Side-chain swaps in a nanobody directed at a Paramuricea clavata Ma-like protein

A binder at this site faced a mixed chemical problem: covering leucine, alanine and tyrosine side chains on helices and loops while accommodating the charged residues among them. The target was the paraneoplastic antigen Ma-like C-terminal domain-containing protein of Paramuricea clavata.

Target sequence: MATSLPEFASFDAENRENIEIRWQRWFMRFENLLIALDIKDKKRKRALLLYYIGESTLNIFETLPETGTEDDYDEACQALNEHFKPRKNTSFEIFKFRKTNQLVDETLDQYHVRLAQKAKYCEFSNLDTEIKAQIELGTNSNGDIDATVRLCSVGDY

Starting nanobody (VHH): EVKLVESGGGLVQPGGSLRLSCAASGGNFRYYVMGWYRQTPGKQRDLVADILFDFYTNYGDSVKGRFTISRDNTKNTVYLQMNSLKPEDTAVYYCARKPPGDTGRSPEAYKYWGQGTQVTVSS

Backbone model:
Amino acid sequence: MATSLPEFASFDAENRENIEIRWQRWFMRFENLLIALDIKDKKRKRALLLYYIGESTLNIFETLPETGTEDDYDEACQALNEHFKPRKNTSFEIFKFRKTNQLVDETLDQYHVRLAQKAKYCEFSNLDTEIKAQIELGTNSNGDIDATVRLCSVGDY
Amino acid sequence: EVKLVESGGGLVQPGGSLRLSCAASGGNFRYYVMGWYRQTPGKQRDLVADILFDFYTNYGDSVKGRFTISRDNTKNTVYLQMNSLKPEDTAVYYCARKPPGDTGRSPEAYKYWGQGTQVTVSS
């Protein structure tokens, strides 16, 4: 069937804002396009997916594991879906924890509680040790170099 | 760097056939639209045919039924089989590559072009 392919906006993978929700919406619209075109063949569905996602997303796709072969539409979809899900973002939660400093009117007890709330997403192996280290670092958030040097040098060998 | 090199042009009598080839080097071929355009002096480049993968093809109205586009992804090569040639098919034929997701047929949609191959249909 020699049908012209309709215009369909590519996915903007370079914009990181709300990327999971934007991907899910894009993908739903794409599958509706396949239904509208009456395309059922897996090889053709995979071909159109890789065409319509656009060059930036195609470049990402080529780096992904387990994307399947020429006939494997479901594997390609799954690889992209997994890529655009929020990672279990322990590293990002740890980064946010490390940037948490005592507020101007915050008592040490209040700071400890706030750190404990943030730490529950960090999966630390020794929570008390990490909170204690962050209290020592964050109560001198004015850039106390001596406190920073002590933390760096206190590490057990 | 992507390079596109056309071959297979020449002089042919009306009703004859030619097969053009376009070899792509320095770039990925598989997921891109490949196209053939042609140009006569003083005119804009016109779409002859394009192909996505090995099964989505479009043809210009004046060549439908006479020309066939195909590709071999293992050789990074696209072909144009031209049958039942007419004097009005005389032109320089260009191979071009377009990024994925762009459905436009205008020459501006294509980022990479070959140098062209002359096809002349004359008795």

All structures and outcomes described here were computed from models of the interface, and none was measured. Residues were numbered sequentially along each chain, without an antibody numbering scheme. Each candidate was compared with the parent sequence, meaning the best design up to that point.

1. The CDR2 swaps D54M, F55V and Y56T greatly decreased predicted affinity. In the parent sequence, Phe55 lay against target Arg44 and Ala47, Tyr56 covered target Leu5, and Asp54 grazed target Lys43. The candidate could not be placed reliably, possibly because two broad rings had given way to short, branched side chains.

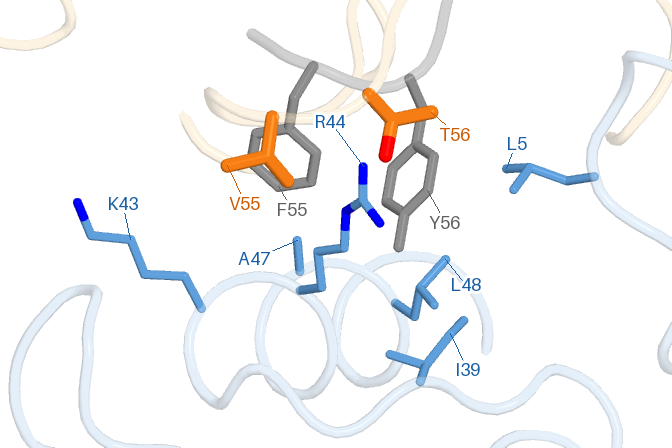
F55V and Y56T near target Leu5, Arg44 and Ala47, with old side chains in gray, new ones in orange and target residues in blue. Only one of the repeated predictions is pictured each time, with dashes for its possible hydrogen bonds; the text counts only contacts that most of the models share.

2. Y56V in CDR2 and G101Y in CDR3 were strongly disfavored by the calculation. Binder Gly101 had formed a backbone-to-backbone hydrogen bond with target Tyr51, a close approach that suits a residue without a side chain. No dependable binding geometry emerged, so disruption of that bond and poorer coverage of target Leu5 were only possible explanations.

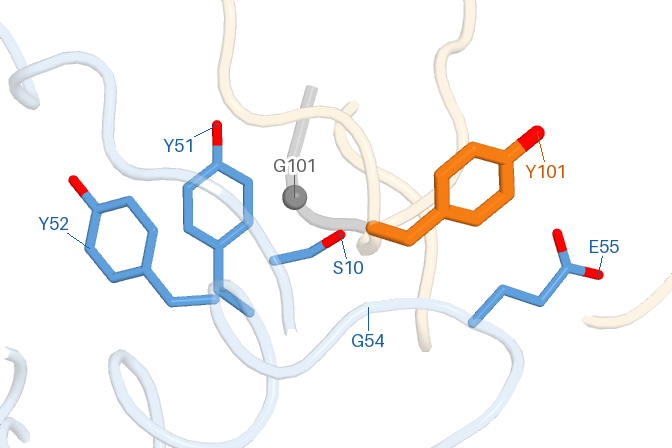
G101Y beside target Tyr51 and Tyr52.

3. Predicted affinity fell sharply with R30G and Y31G in CDR1 plus Y56H. The glycines removed the side chains that had formed a salt bridge with target Glu70 and rested on target Leu50 and Leu58. They may also have loosened the loop, although the binder's placement was uncertain.

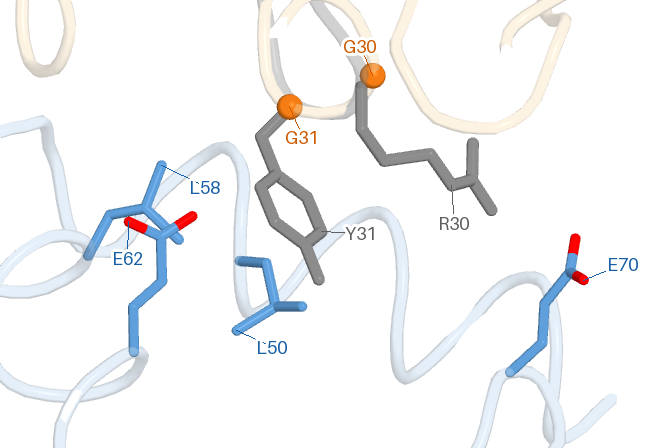
R30G and Y31G superimposed on the parent pose, with target Leu50, Leu58 and Glu70.

4. Combining Y31R with F55N produced a large decrease in predicted affinity. The two binder rings had covered largely nonpolar surface, including target Leu50, Leu58 and Ala47. Charged or polar replacements probably suited it poorly, but the model was too uncertain to show their contacts.

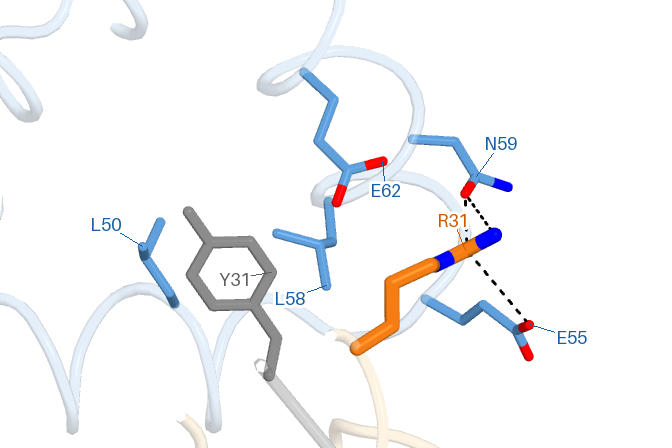
Y31R near target Leu50, Leu58 and Glu62.

5. The calculation disfavored N58Q in CDR2 together with P100W and G101L in CDR3. Binder Asn58 had been peripheral, whereas Pro100 fitted against target Tyr51, Gly54 and Glu55. Two bulky neighbors may have been hard to accommodate there, and no convincing complex was obtained.

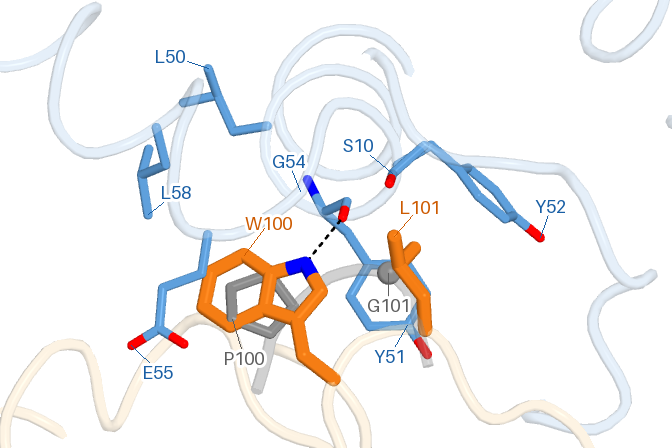
P100W and G101L with target Tyr51, Gly54 and Glu55.

6. N28H and Y32R in CDR1, with K98M in CDR3, lowered predicted affinity substantially. Binder Asn28 and Tyr32 had hydrogen-bonded to target Glu62 and Glu55, respectively, while Lys98 only skimmed target Tyr51. Arginine might have complemented these acids, but the binding mode was unresolved and the contacts did not explain the loss.

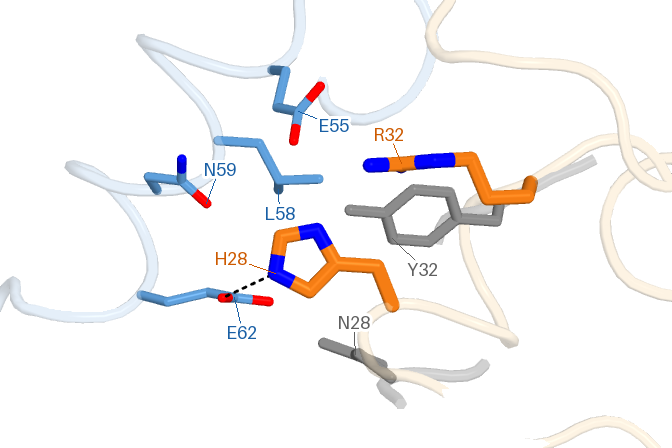
N28H and Y32R near target Glu55 and Glu62.

7. The CDR3 pair P99S and G101A was heavily disfavored by the calculation. Binder Pro99 had made only marginal contact with target Glu55, and the candidate had no reliable placement. Because proline restricts the backbone and glycine permits unusual angles, even these small swaps may have reshaped the loop at target Tyr51.

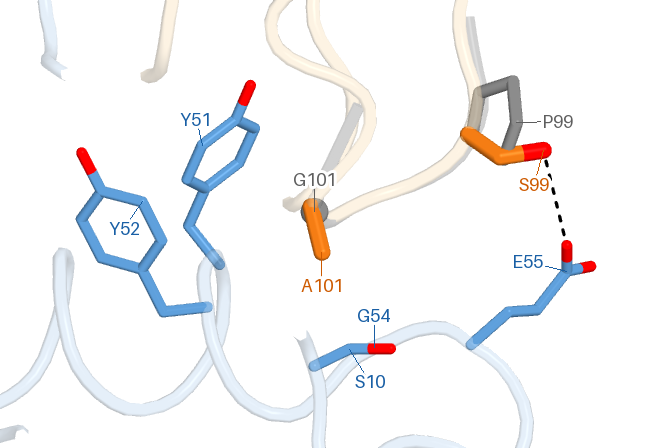
P99S and G101A beside target Tyr51 and Glu55.

8. With P100R and G101E, predicted affinity dropped steeply. Both swaps put long, charged side chains into the segment that had hugged target Tyr51. Their contacts could not be established, but crowding and the cost of stripping water from charges were plausible penalties.

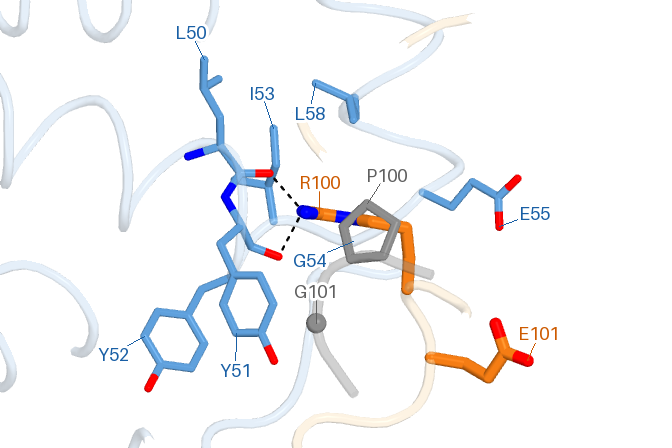
P100R and G101E near target Tyr51, Gly54 and Glu55.

9. N28K and P100V left predicted affinity essentially unchanged. Binder Lys28 formed a salt bridge with target Glu62 and a hydrogen bond with target Asn59, and both new residues reached target Leu58. Loss of the salt bridge from binder Lys111 to target Glu55 may have offset these gains.

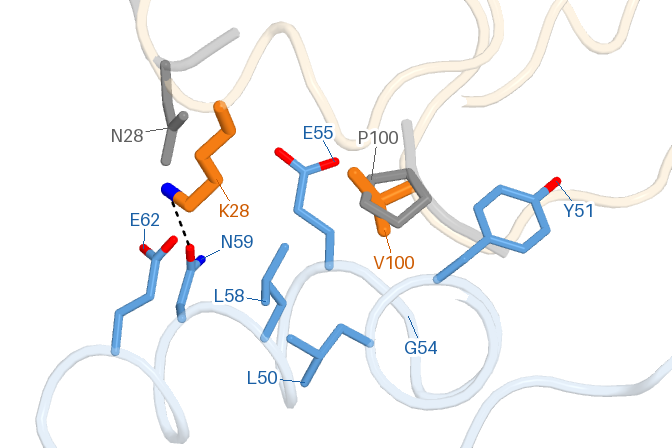
N28K and P100V with target Tyr51, Leu58, Asn59 and Glu62.

10. The calculation was indifferent to N28R paired with the CDR3 swap R105L, so the starting nanobody remained the parent sequence. Binder Arg28 made a salt bridge with target Glu62 in place of a hydrogen bond. This was perhaps balanced by losing the hydrogen bond from Arg105 to target Ser4 and the Lys111 bridge to target Glu55.

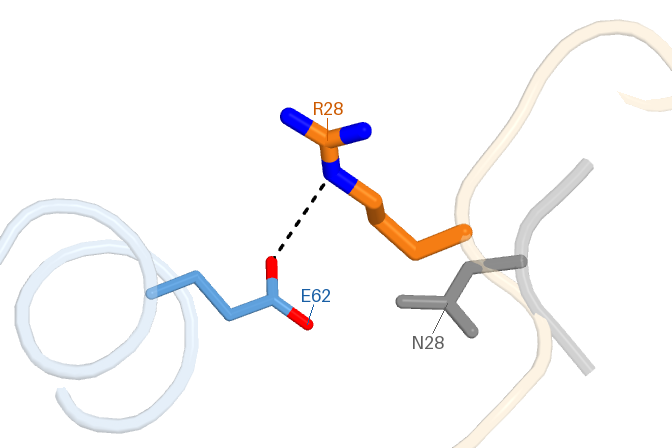
N28R beside target Glu62.

11. L52F in CDR2 and P100I greatly increased predicted affinity, and both were carried forward. Binder Leu52 had rested on target Tyr51 alone, whereas Phe52 also reached target Leu5, Ala47 and Leu48. Ile100 kept proline's partners and added target Leu58. Nearby, binder Phe53 gained target Lys43 and Arg44, and binder Asp54 formed a salt bridge with that arginine. Fuller nonpolar packing probably helped outweigh the loss of polar bonds to target Glu55, although neither swap was tested alone.

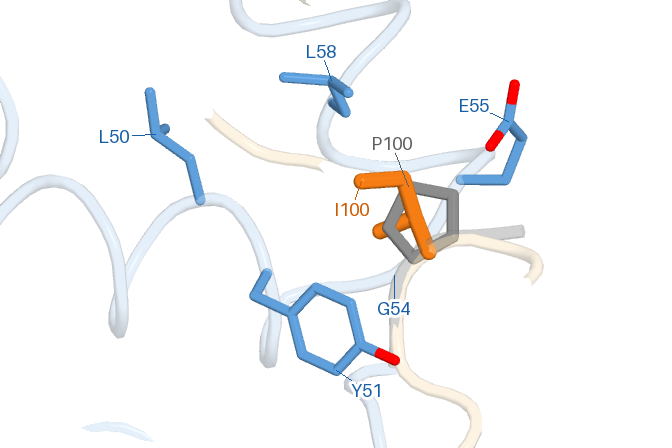
P100I among target Tyr51, Gly54, Glu55 and Leu58.

12. N28F, T57F and S106G, one in each CDR, were favored by the calculation and entered the parent sequence. Binder Phe28 exchanged a hydrogen bond for packing against target Leu58, Phe61 and Glu62, suggesting that this partly nonpolar helix face suited a ring. Binder Phe57 only brushed target Thr3 and Gly106 had no persistent partner, but the three contributions were not separated.

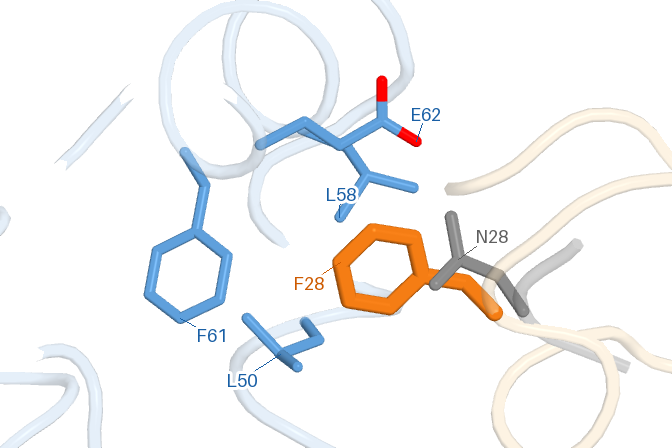
N28F with target Leu58, Phe61 and Glu62.

13. Predicted affinity decreased with F52V and I100V, which were discarded. Binder Val100 touched the same residues as isoleucine, but Val52 retained only target Leu5. Binder Phe53 shifted onto target Leu48 and Tyr51, leaving Lys43 and Arg44, and the binder's Asp54 salt bridge disappeared. The pattern suggested that the smaller residue at position 52 left a gap around which CDR2 rearranged.

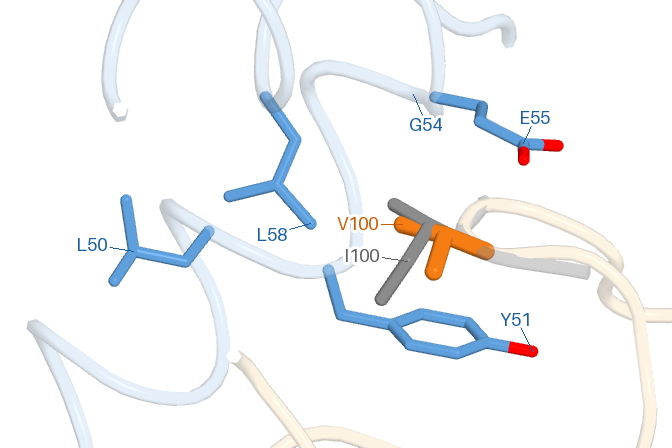
I100V near target Tyr51 and Leu58.

14. F55N, G101M and T103M were strongly disfavored by the calculation. In the parent sequence, Phe55 contacted target Ile39, Arg44 and Leu48, Gly101 bonded to target Tyr51, and Thr103 in CDR3 lay along target Pro6 and Glu7. No trustworthy arrangement was found, perhaps because two contact loops were disturbed at once.

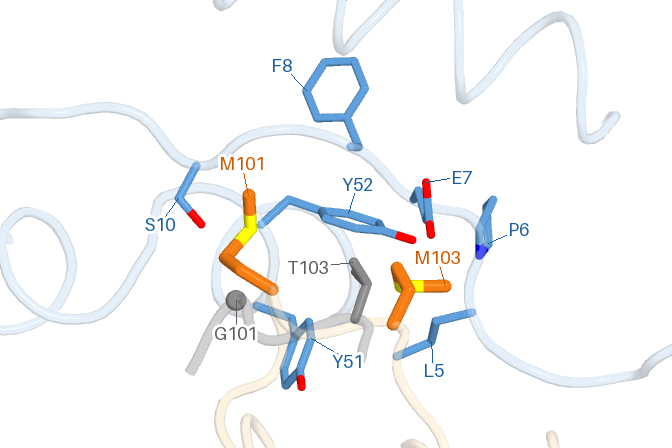
G101M and T103M overlaid on the parent pose, with target Pro6, Glu7 and Tyr51.

15. Introducing Y31I and Y32S into CDR1 increased predicted affinity, and both swaps were retained. Binder Tyr31 had by then been lying against target Arg46, Ala47 and Leu50, with a hydrogen bond to the arginine. Ile31 gave up Arg46 and reached target Leu58, making all its partners aliphatic, a plausible match for its side chain. Binder Tyr32 had offered little contact, so shortening it to serine probably sacrificed little.

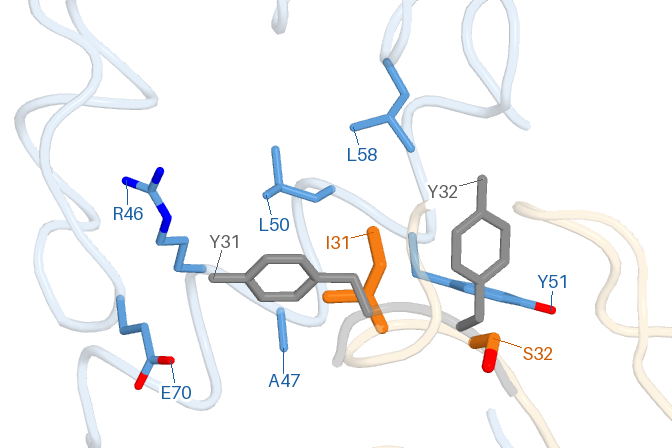
Y31I and Y32S near target Arg46, Ala47, Leu50 and Leu58.

16. F53Y in CDR2 and G101N decreased predicted affinity and were not kept. Binder Tyr53 preserved phenylalanine's contacts. Asn101 hydrogen-bonded to the backbone of target Phe8 and Tyr52, but the bonds from binder positions 99 and 101 to target Tyr51 were lost, as was packing of binder Ile100 on target Glu55. The new bonds apparently did not compensate for the altered loop fit.

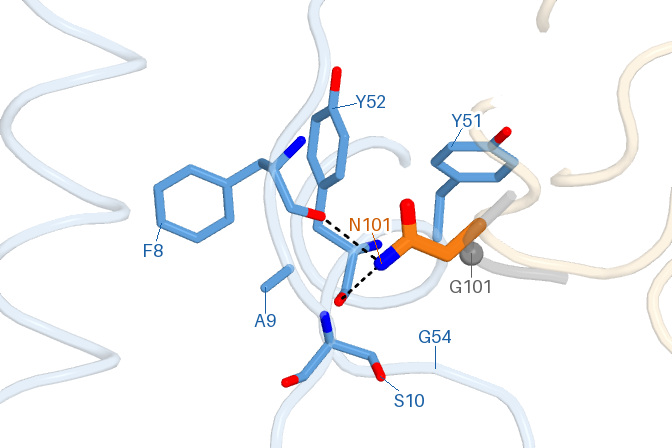
G101N with target Phe8, Tyr51 and Tyr52.

Candidate 15 was the best design overall, with a predicted affinity far above that of the start and a confidently modelled interface. It carried N28F, Y31I, Y32S, L52F, T57F, P100I and S106G.

Final sequence: EVKLVESGGGLVQPGGSLRLSCAASGGFFRISVMGWYRQTPGKQRDLVADIFFDFYFNYGDSVKGRFTISRDNTKNTVYLQMNSLKPEDTAVYYCARKPIGDTGRGPEAYKYWGQGTQVTVSS

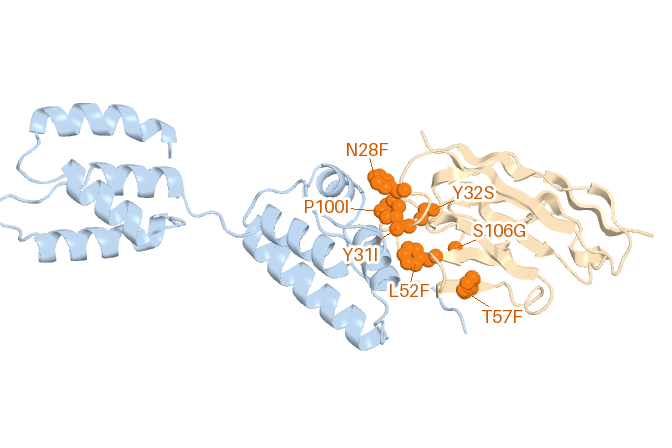
The final complex, with the target in pale blue, the binder in pale orange and side chains differing from the start as orange spheres.

The predictions favored nonpolar coverage of the target surface around Ala47, Leu48, Leu50, Tyr51 and Leu58. On the binder, this meant phenylalanine at positions 28 and 52 and a branched aliphatic residue, isoleucine, at 31 and 100. Binder Phe53, Phe55 and Tyr56 extended the aromatic cover toward target Arg44 and Leu5, while binder Arg30 and Asp54 paired with target Glu70 and Arg44. In CDR3, Pro99, Gly101 and Asp102 held target Tyr51 through hydrogen bonds involving the backbone.

Because swaps always came in groups, preferences at single positions remained inferences. Candidates with a positive charge at binder position 28 brought no net gain, and every candidate that replaced Gly101, Phe55 or Tyr56 was disfavored. The predictions thus favored keeping that glycine and those rings, and avoiding a small side chain at position 52 or charged ones at 31 and 100.